# Mutating a nanobody against a tRNA methyltransferase

## The starting design

The starting design was a 115-residue nanobody (VHH) modelled against tRNA (guanine(46)-N(7))-methyltransferase from Actinomycetes. All structures and binding effects here are model predictions, not experimental findings.

Target sequence: MSPNRPGGHAVPGLPDDAYRHDGQLTKREVRAVTLARLAPVPGELLWDVGAGAGSVAIEWARAHPECRAIAVEDRPDRAGRIAANAAALGVPDLRVVTGTAPAALAGLAAPDAVFIGGGLTAAGLIETCWEALRPGGRLVANAVTVEGERVLFEAYGRLGGELTRIAVDRAAPVGGFTGWRPQMPVTQWTATRPSAWIASSP

Starting binder: QVQLVESGGALVQPGGSLRLSCAASGFTSKILGARWYRQAPGKEREWVAGMNLEDGRTSYEDSVKGRFTISRDDARNTVYLQMNSLKPEDTAVYYCNVYAKKMYWGQGTQVTVSS

Modelled complex:
Amino acid sequence: MSPNRPGGHAVPGLPDDAYRHDGQLTKREVRAVTLARLAPVPGELLWDVGAGAGSVAIEWARAHPECRAIAVEDRPDRAGRIAANAAALGVPDLRVVTGTAPAALAGLAAPDAVFIGGGLTAAGLIETCWEALRPGGRLVANAVTVEGERVLFEAYGRLGGELTRIAVDRAAPVGGFTGWRPQMPVTQWTATRPSAWIASSP
Amino acid sequence: QVQLVESGGALVQPGGSLRLSCAASGFTSKILGARWYRQAPGKEREWVAGMNLEDGRTSYEDSVKGRFTISRDDARNTVYLQMNSLKPEDTAVYYCNVYAKKMYWGQGTQVTVSS
């Protein structure tokens, strides 16, 4: 059964101009890698924390009609834009929560996957998301600032997982020639909530 | 000193009810969110219920919806979990978790449901 969605494609990585945004957008190449790590599964719930334009939540929800997402964004103007993007891209029922993480996360159902695209320096955010994940769930977090990277490096040291740095250069004019314009690198931390059990009885 | 103390865990028969309490003391920051978790023997800790203490929004794990209710008493700085229609599968240590600038955990209270 084909999805009946604007844009036509179920594969992540819509062009950046498919989204209305103010510059707070996970760009196409990074978004595609991010969604590959999140690995949408029908019936699973994503928390998209610091959602910006909502592109990660939207493409998660577009992967299958049973993929569910909650986009959390503290700025009301951005939250409204997420809803507009979701409607335009065929997932008008995407849940958008306006509020500051991690406090805004407390009333939300436990997720199978979490993406953190903003707000990493908020005290307790990674711990809140990690403890909220269902067993076997996965957390993906992106940072472009030194302050955000420090949080990811500390989480990596404590929780393990993988660190990846994603650098993208775009062709751009240089006088009458073409050069490469580097983009700010993205540091991505990914981790799966493991289990380590000691069997016991009540 | 910051403390979260759970109480109310007991041995009950299937179909019974319990109310768990999580009393918070020593906090200098406002408590903004609360959650209950449980951990059965040999299993990972799992989320049970949560409440946003700023707007009252709640959510529940599917297996407890309609049977468990999270609530609060701001005057006593206490969060509750009312557990009705208890089943053997609900047997676990129950933990309170709150957010107030960082995350805090209680030490847990044992709930046992058996004939």

Numbering runs sequentially along each chain, without an antibody scheme.

The binder lay across the target's alanine-rich P102–G107 helix and the following L108–A110 loop. Binder R35, M51, S59 and Y99 hydrogen-bonded to the target backbone, while binder L32 and W47 rested against alanines. Alongside, binder Y37, R45, M103 and W105 gathered around E131 on another target helix. This design was the first lead, and each mutation was made on, and compared with, the current lead.

## E54L

The interface after E54L was predicted to be far less stable. Binder E54, in CDR2, had only grazed target A103, and with leucine the complex could not be placed reliably. So marginal a contact does not explain the loss.

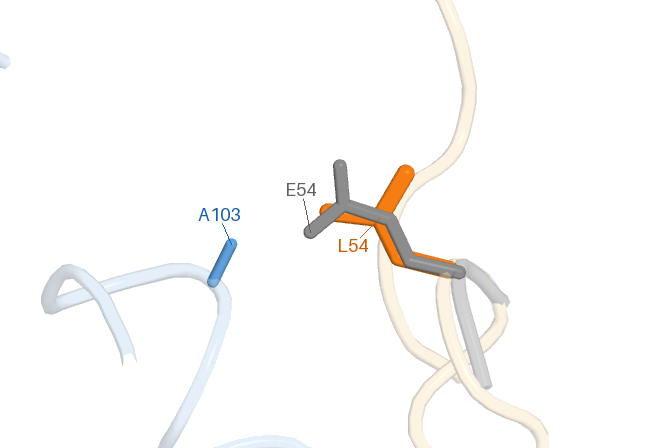
E54L beside target A103, with the old side chain gray, the new one orange and target residues blue. In every panel, a dashed line is a polar contact in that particular model; the description keeps to bonds found in a majority of the models.

## S59Y

S59Y sent predicted binding sharply downward. Binder S59, in CDR2, had hydrogen-bonded to the backbone of target G107, L108 and A109 and rested against L108. The tyrosine design had no dependable binding mode. A serine hydroxyl can sit close against a loop, whereas tyrosine's lies beyond a ring that probably did not fit.

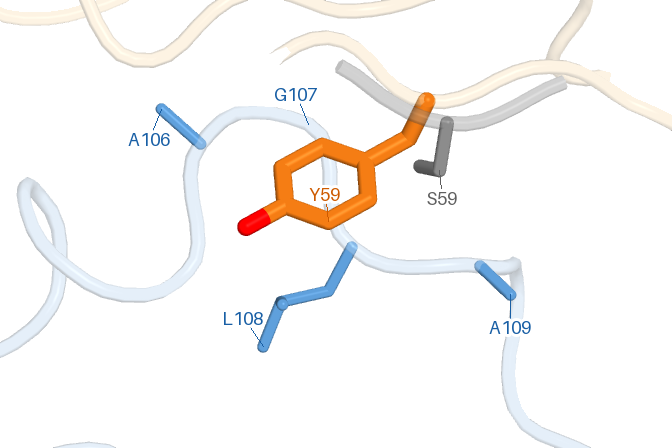
S59Y with target A106, G107, L108 and A109.

## N52W

With N52W, predicted affinity worsened greatly. Binder N52, also in CDR2, had brushed target A103, A104, A106 and G107. Tryptophan left the binder's placement uncertain, suggesting that those light contacts did not mark a cavity roomy enough for an indole.

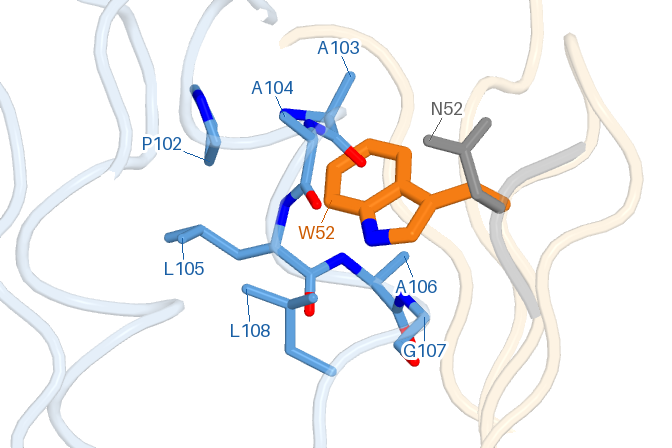
N52W, overlaid on the earlier design's pose, with target P102 through L108.

## Y99V

Once Y99V was introduced, the design was modelled as a much weaker binder. Binder Y99, in CDR3, had lain against target P102 and A103 and hydrogen-bonded to the backbone of A123. No trustworthy complex emerged with valine, which presumably lacked both the reach and the hydroxyl to bridge these sites.

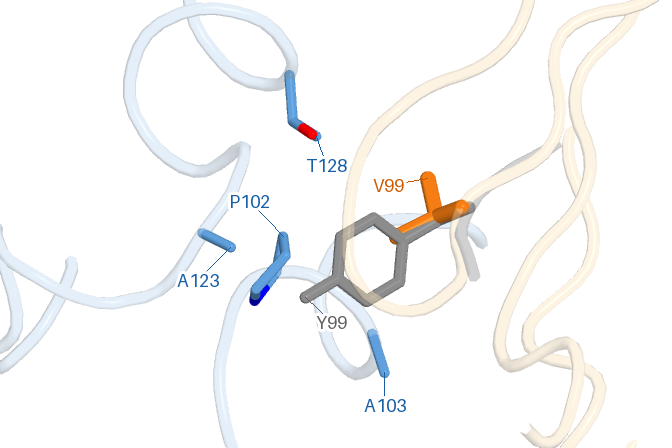
Y99V with target P102, A103, A123 and T128.

## R35Y

R35Y left the modelled interface far less stable. Binder R35, in CDR1, had hydrogen-bonded to the backbone of target L105 and leaned on A106. The tyrosine design did not dock convincingly. Arginine's flexible chain ends in donors well suited to backbone carbonyls, an arrangement a rigid phenol probably could not copy.

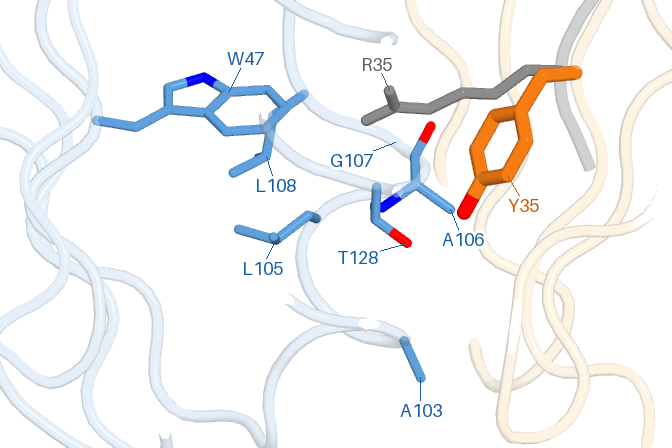
R35Y, overlaid on the earlier pose, with target W47, A103, L105 through L108, and T128.

## R57Y

For R57Y, the predicted direction of binding was downward. Binder R57, in CDR2, had sat near the like charge of target R95. Tyrosine removed that pairing, hydrogen-bonded to R95 and made contact with both R95 and G107. These apparently favorable changes do not account for the decline.

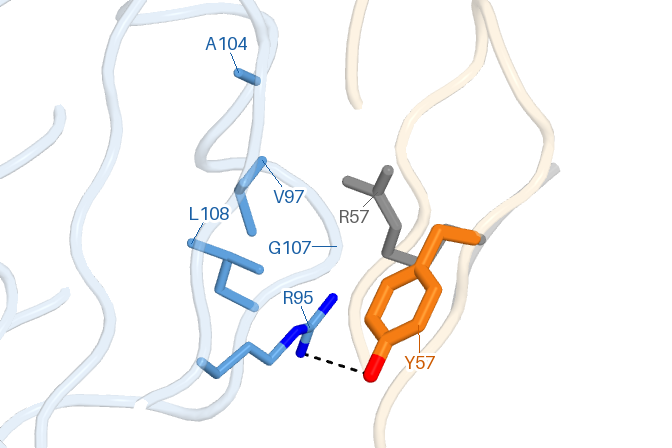
R57Y with target R95, V97, A104, G107 and L108.

## L32I

Computed affinity fell steeply with L32I. Binder L32, in CDR1, had nestled against target A103, and the isoleucine design had no reliable placement. The two side chains match in size and are both nonpolar, so isoleucine's branch next to the backbone may have disturbed the fit or the loop's shape.

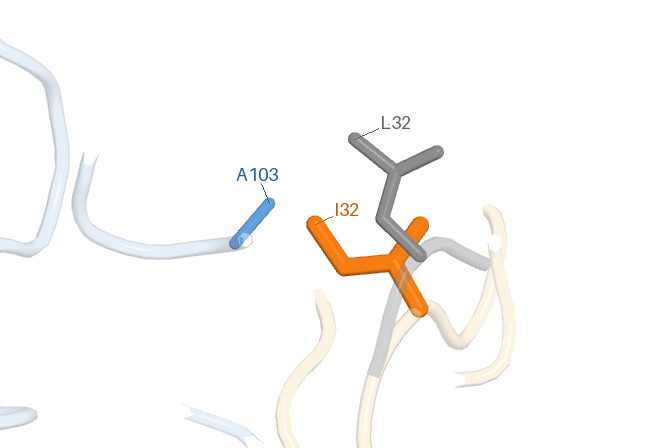
L32I beside target A103.

## S59H

S59H produced a much weaker predicted binder. Serine's hydrogen bonds to the backbone of target G107–A109 gave way to an uncertain complex. Histidine can hydrogen-bond too, but, like tyrosine, it probably brought too much bulk this close to the loop.

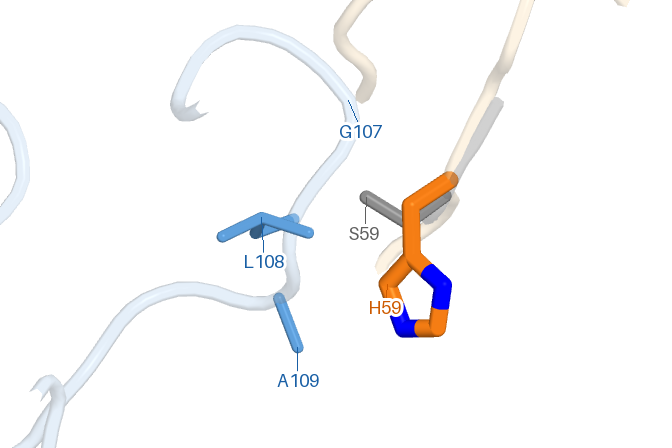
S59H with target G107, L108 and A109.

## Y99K

After Y99K, the interface was expected to be much less stable. No convincing arrangement replaced the tyrosine's contacts with target P102, A103 and A123. Lysine offers length and a hydrogen-bond donor, but no flat face, which suggests that reach alone was insufficient.

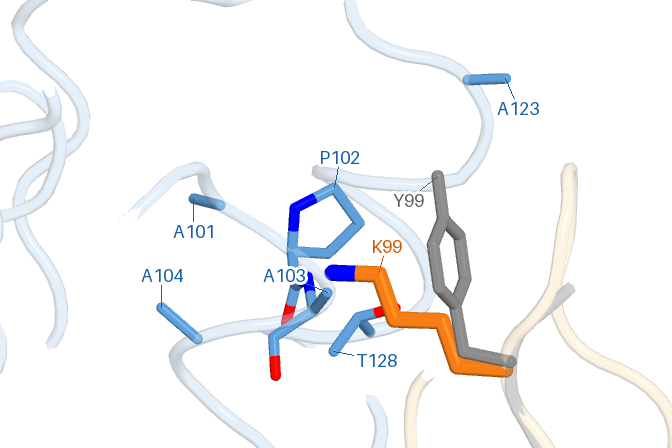
Y99K, overlaid on the earlier pose, with target A101 through A104, A123 and T128.

## G33L

G33L moved predicted binding far downward. Binder G33, in CDR1, had just skimmed target A106, and the leucine design could not be positioned with confidence. Glycine may have let the target helix approach closely, or allowed a backbone shape that other residues resist.

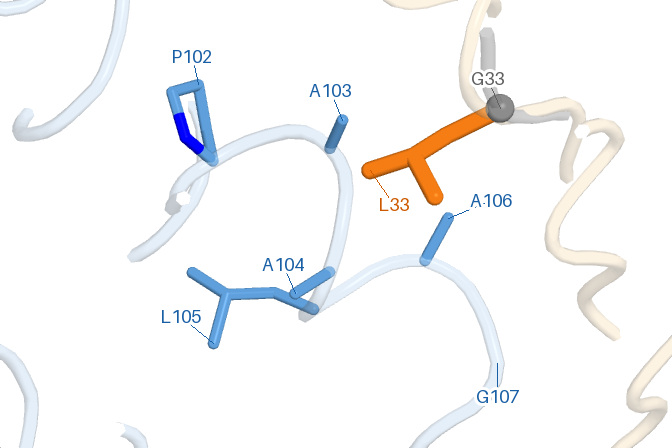
G33L, overlaid on the earlier pose, with target P102 through G107.

## Y99L

Modelled affinity worsened greatly with Y99L, and the binding mode became unreliable. Leucine could in principle cover target P102 and A103, but its side chain cannot hydrogen-bond to A123. Together with valine and lysine, it suggested that tyrosine's combination of ring and hydroxyl mattered.

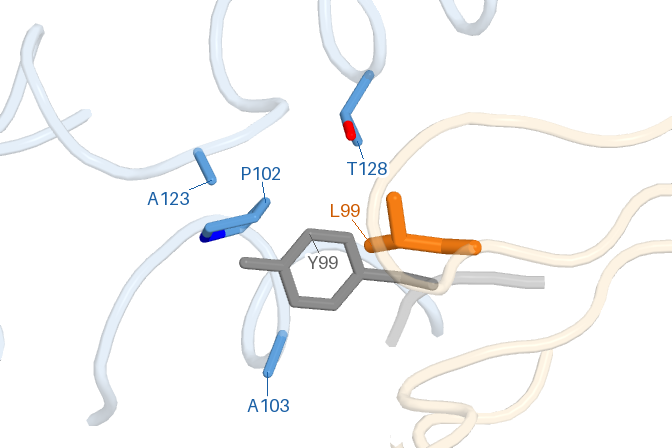
Y99L with target P102, A103, A123 and T128.

## G33Y

With G33Y in place, the binder was predicted to be far weaker. Glycine's faint contact with target A106 gave way to an unresolved complex. As with leucine, crowding or backbone strain was a plausible cause.

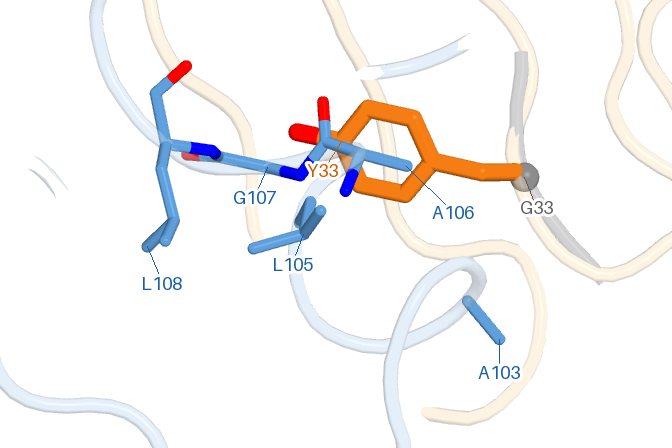
G33Y, overlaid on the earlier pose, with target A103 and L105 through L108.

## R35L

R35L made the computed interface far less stable, and no dependable placement was found. Leucine kept some of arginine's hydrocarbon character but had no side-chain donor for the backbone of target L105. Nonpolar contact with target A106 was probably not enough.

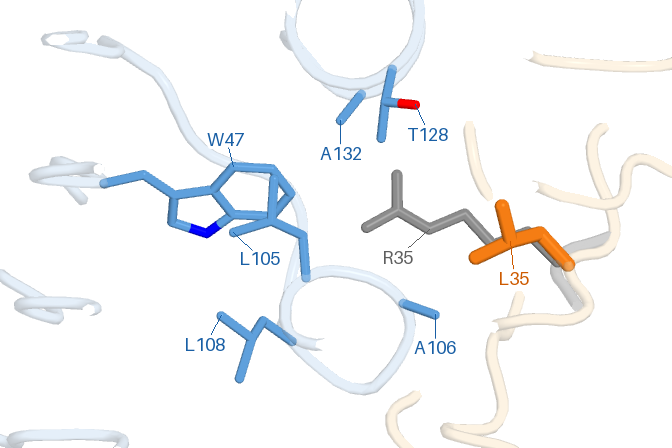
R35L, overlaid on the earlier pose, with target W47, L105, A106, L108, T128 and A132.

## M103L

M103L moved predicted binding upward. Binder M103, in CDR3, had rested on target E127, T128 and E131, and leucine kept the same partners. Elsewhere, binder R35 gained a hydrogen bond to the backbone of target L108. The less flexible leucine may have seated better on the hydrocarbon portions of these polar residues. This design became the current lead.

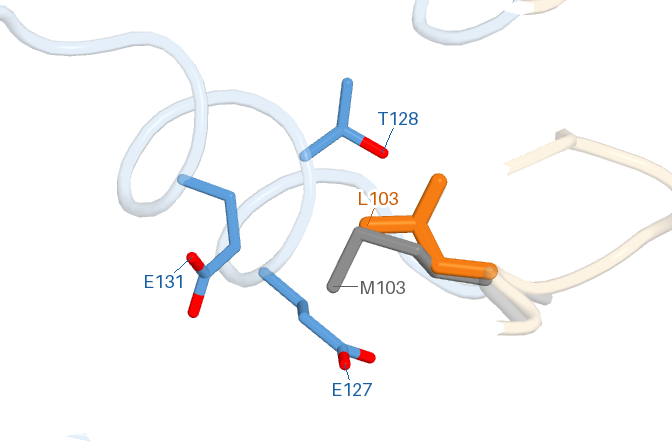
M103L with target E127, T128 and E131.

## L103E

With L103E, expected affinity dropped sharply. The leucine had lain against target E127, T128 and E131, whereas the glutamate design had no credible docking. A negative charge between two target glutamates was probably repelled where neutral methionine and leucine had been accommodated.

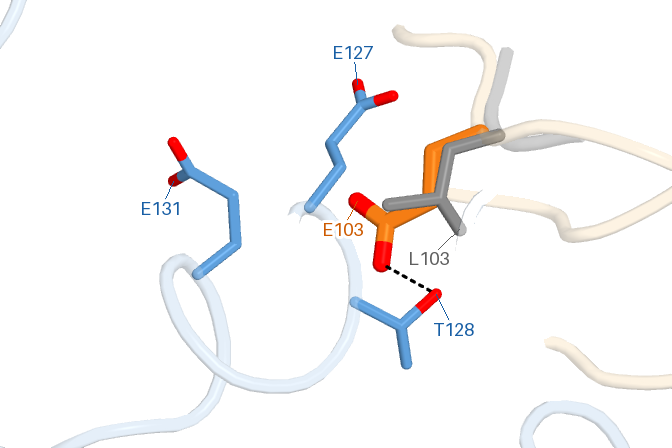
L103E with target E127, T128 and E131.

## R35S

Once R35S was introduced, the design became a much weaker binder in the model. In the current lead, binder R35 hydrogen-bonded to the backbone of target L105, A106 and L108, while serine made no lasting contact. Binder M51 also lost its backbone bond to target A106, and binder E44 lost contact with target P135.

New contacts from binder N52 and R57 to target A106, and from binder R45 to target R193, did not compensate. Serine was presumably too short, and like tyrosine and leucine it lacked arginine's array of donors.

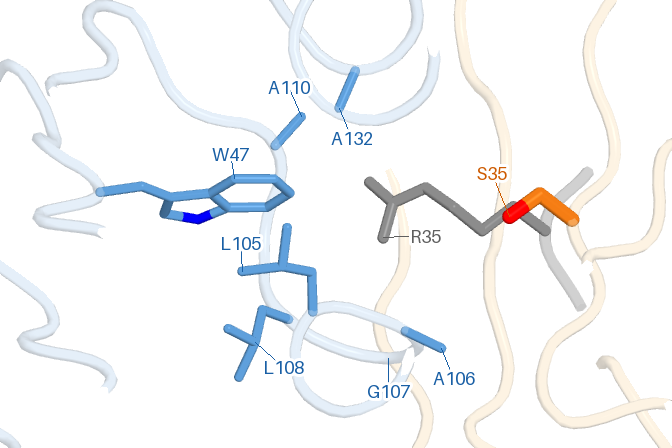
R35S with target W47, L105 through L108, A110 and A132.

## N52A

The interface after N52A was predicted to be more stable. Binder N52 had only skirted target A103, A104, A106 and G107, but alanine settled against A104. Elsewhere, binder E44 gained contact with target S195 and a hydrogen bond to the backbone of A196. Given the tryptophan result, a small nonpolar group seemed to suit this close approach to the helix. This design became the current lead, carrying M103L + N52A.

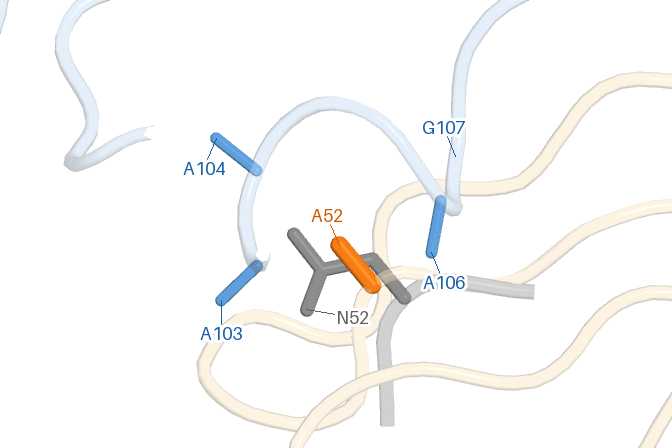
N52A with target A103, A104, A106 and G107.

## S29F

S29F sent computed binding steeply downward. Binder S29, in CDR1, had no persistent contact with the target, yet phenylalanine left the complex poorly defined. The contacts offer no explanation, though an effect on the loop's shape is possible.

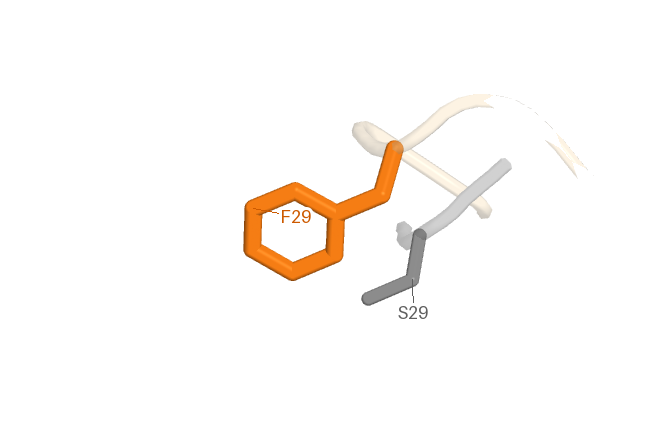
S29F, with no target residue near enough to be drawn.

## The final design

The best design overall was M103L + N52A. It had a confidently modelled interface and was predicted to bind far better than the starting design.

Final binder: QVQLVESGGALVQPGGSLRLSCAASGFTSKILGARWYRQAPGKEREWVAGMALEDGRTSYEDSVKGRFTISRDDARNTVYLQMNSLKPEDTAVYYCNVYAKKLYWGQGTQVTVSS

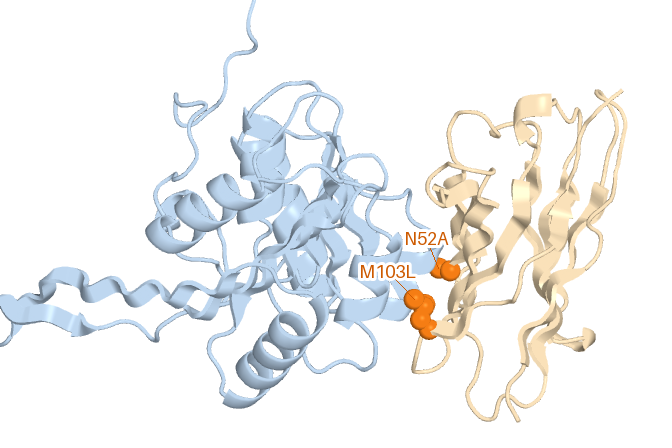
The final complex, with the target pale blue, the binder pale orange and the mutated side chains as orange spheres.

## What this target wants from a binder

The predictions favor a close fit to target P102–A110, held largely through hydrogen bonds to its backbone. Binder R35 supplied long-reaching donors, binder S59 a compact hydroxyl, and binder Y99 a ring against target P102 and A103 with a hydrogen bond to A123. Binder M51, W47, W105 and E44 also made contacts in the final model, but were never varied.

Along the alanine-rich helix, the predictions favor leucine at binder position 32, glycine at 33 and alanine at 52. Against target E127, T128 and E131, they favor a neutral, nonpolar residue at binder position 103, with leucine the best of those tried.

They disfavor bulk at binder positions 33, 52 and 59, negative charge at 103, and every tested replacement of binder R35 or Y99. They also call for caution with seemingly safe changes: the conservative L32I, the charge-relieving R57Y and the peripheral E54L and S29F all lowered predicted binding.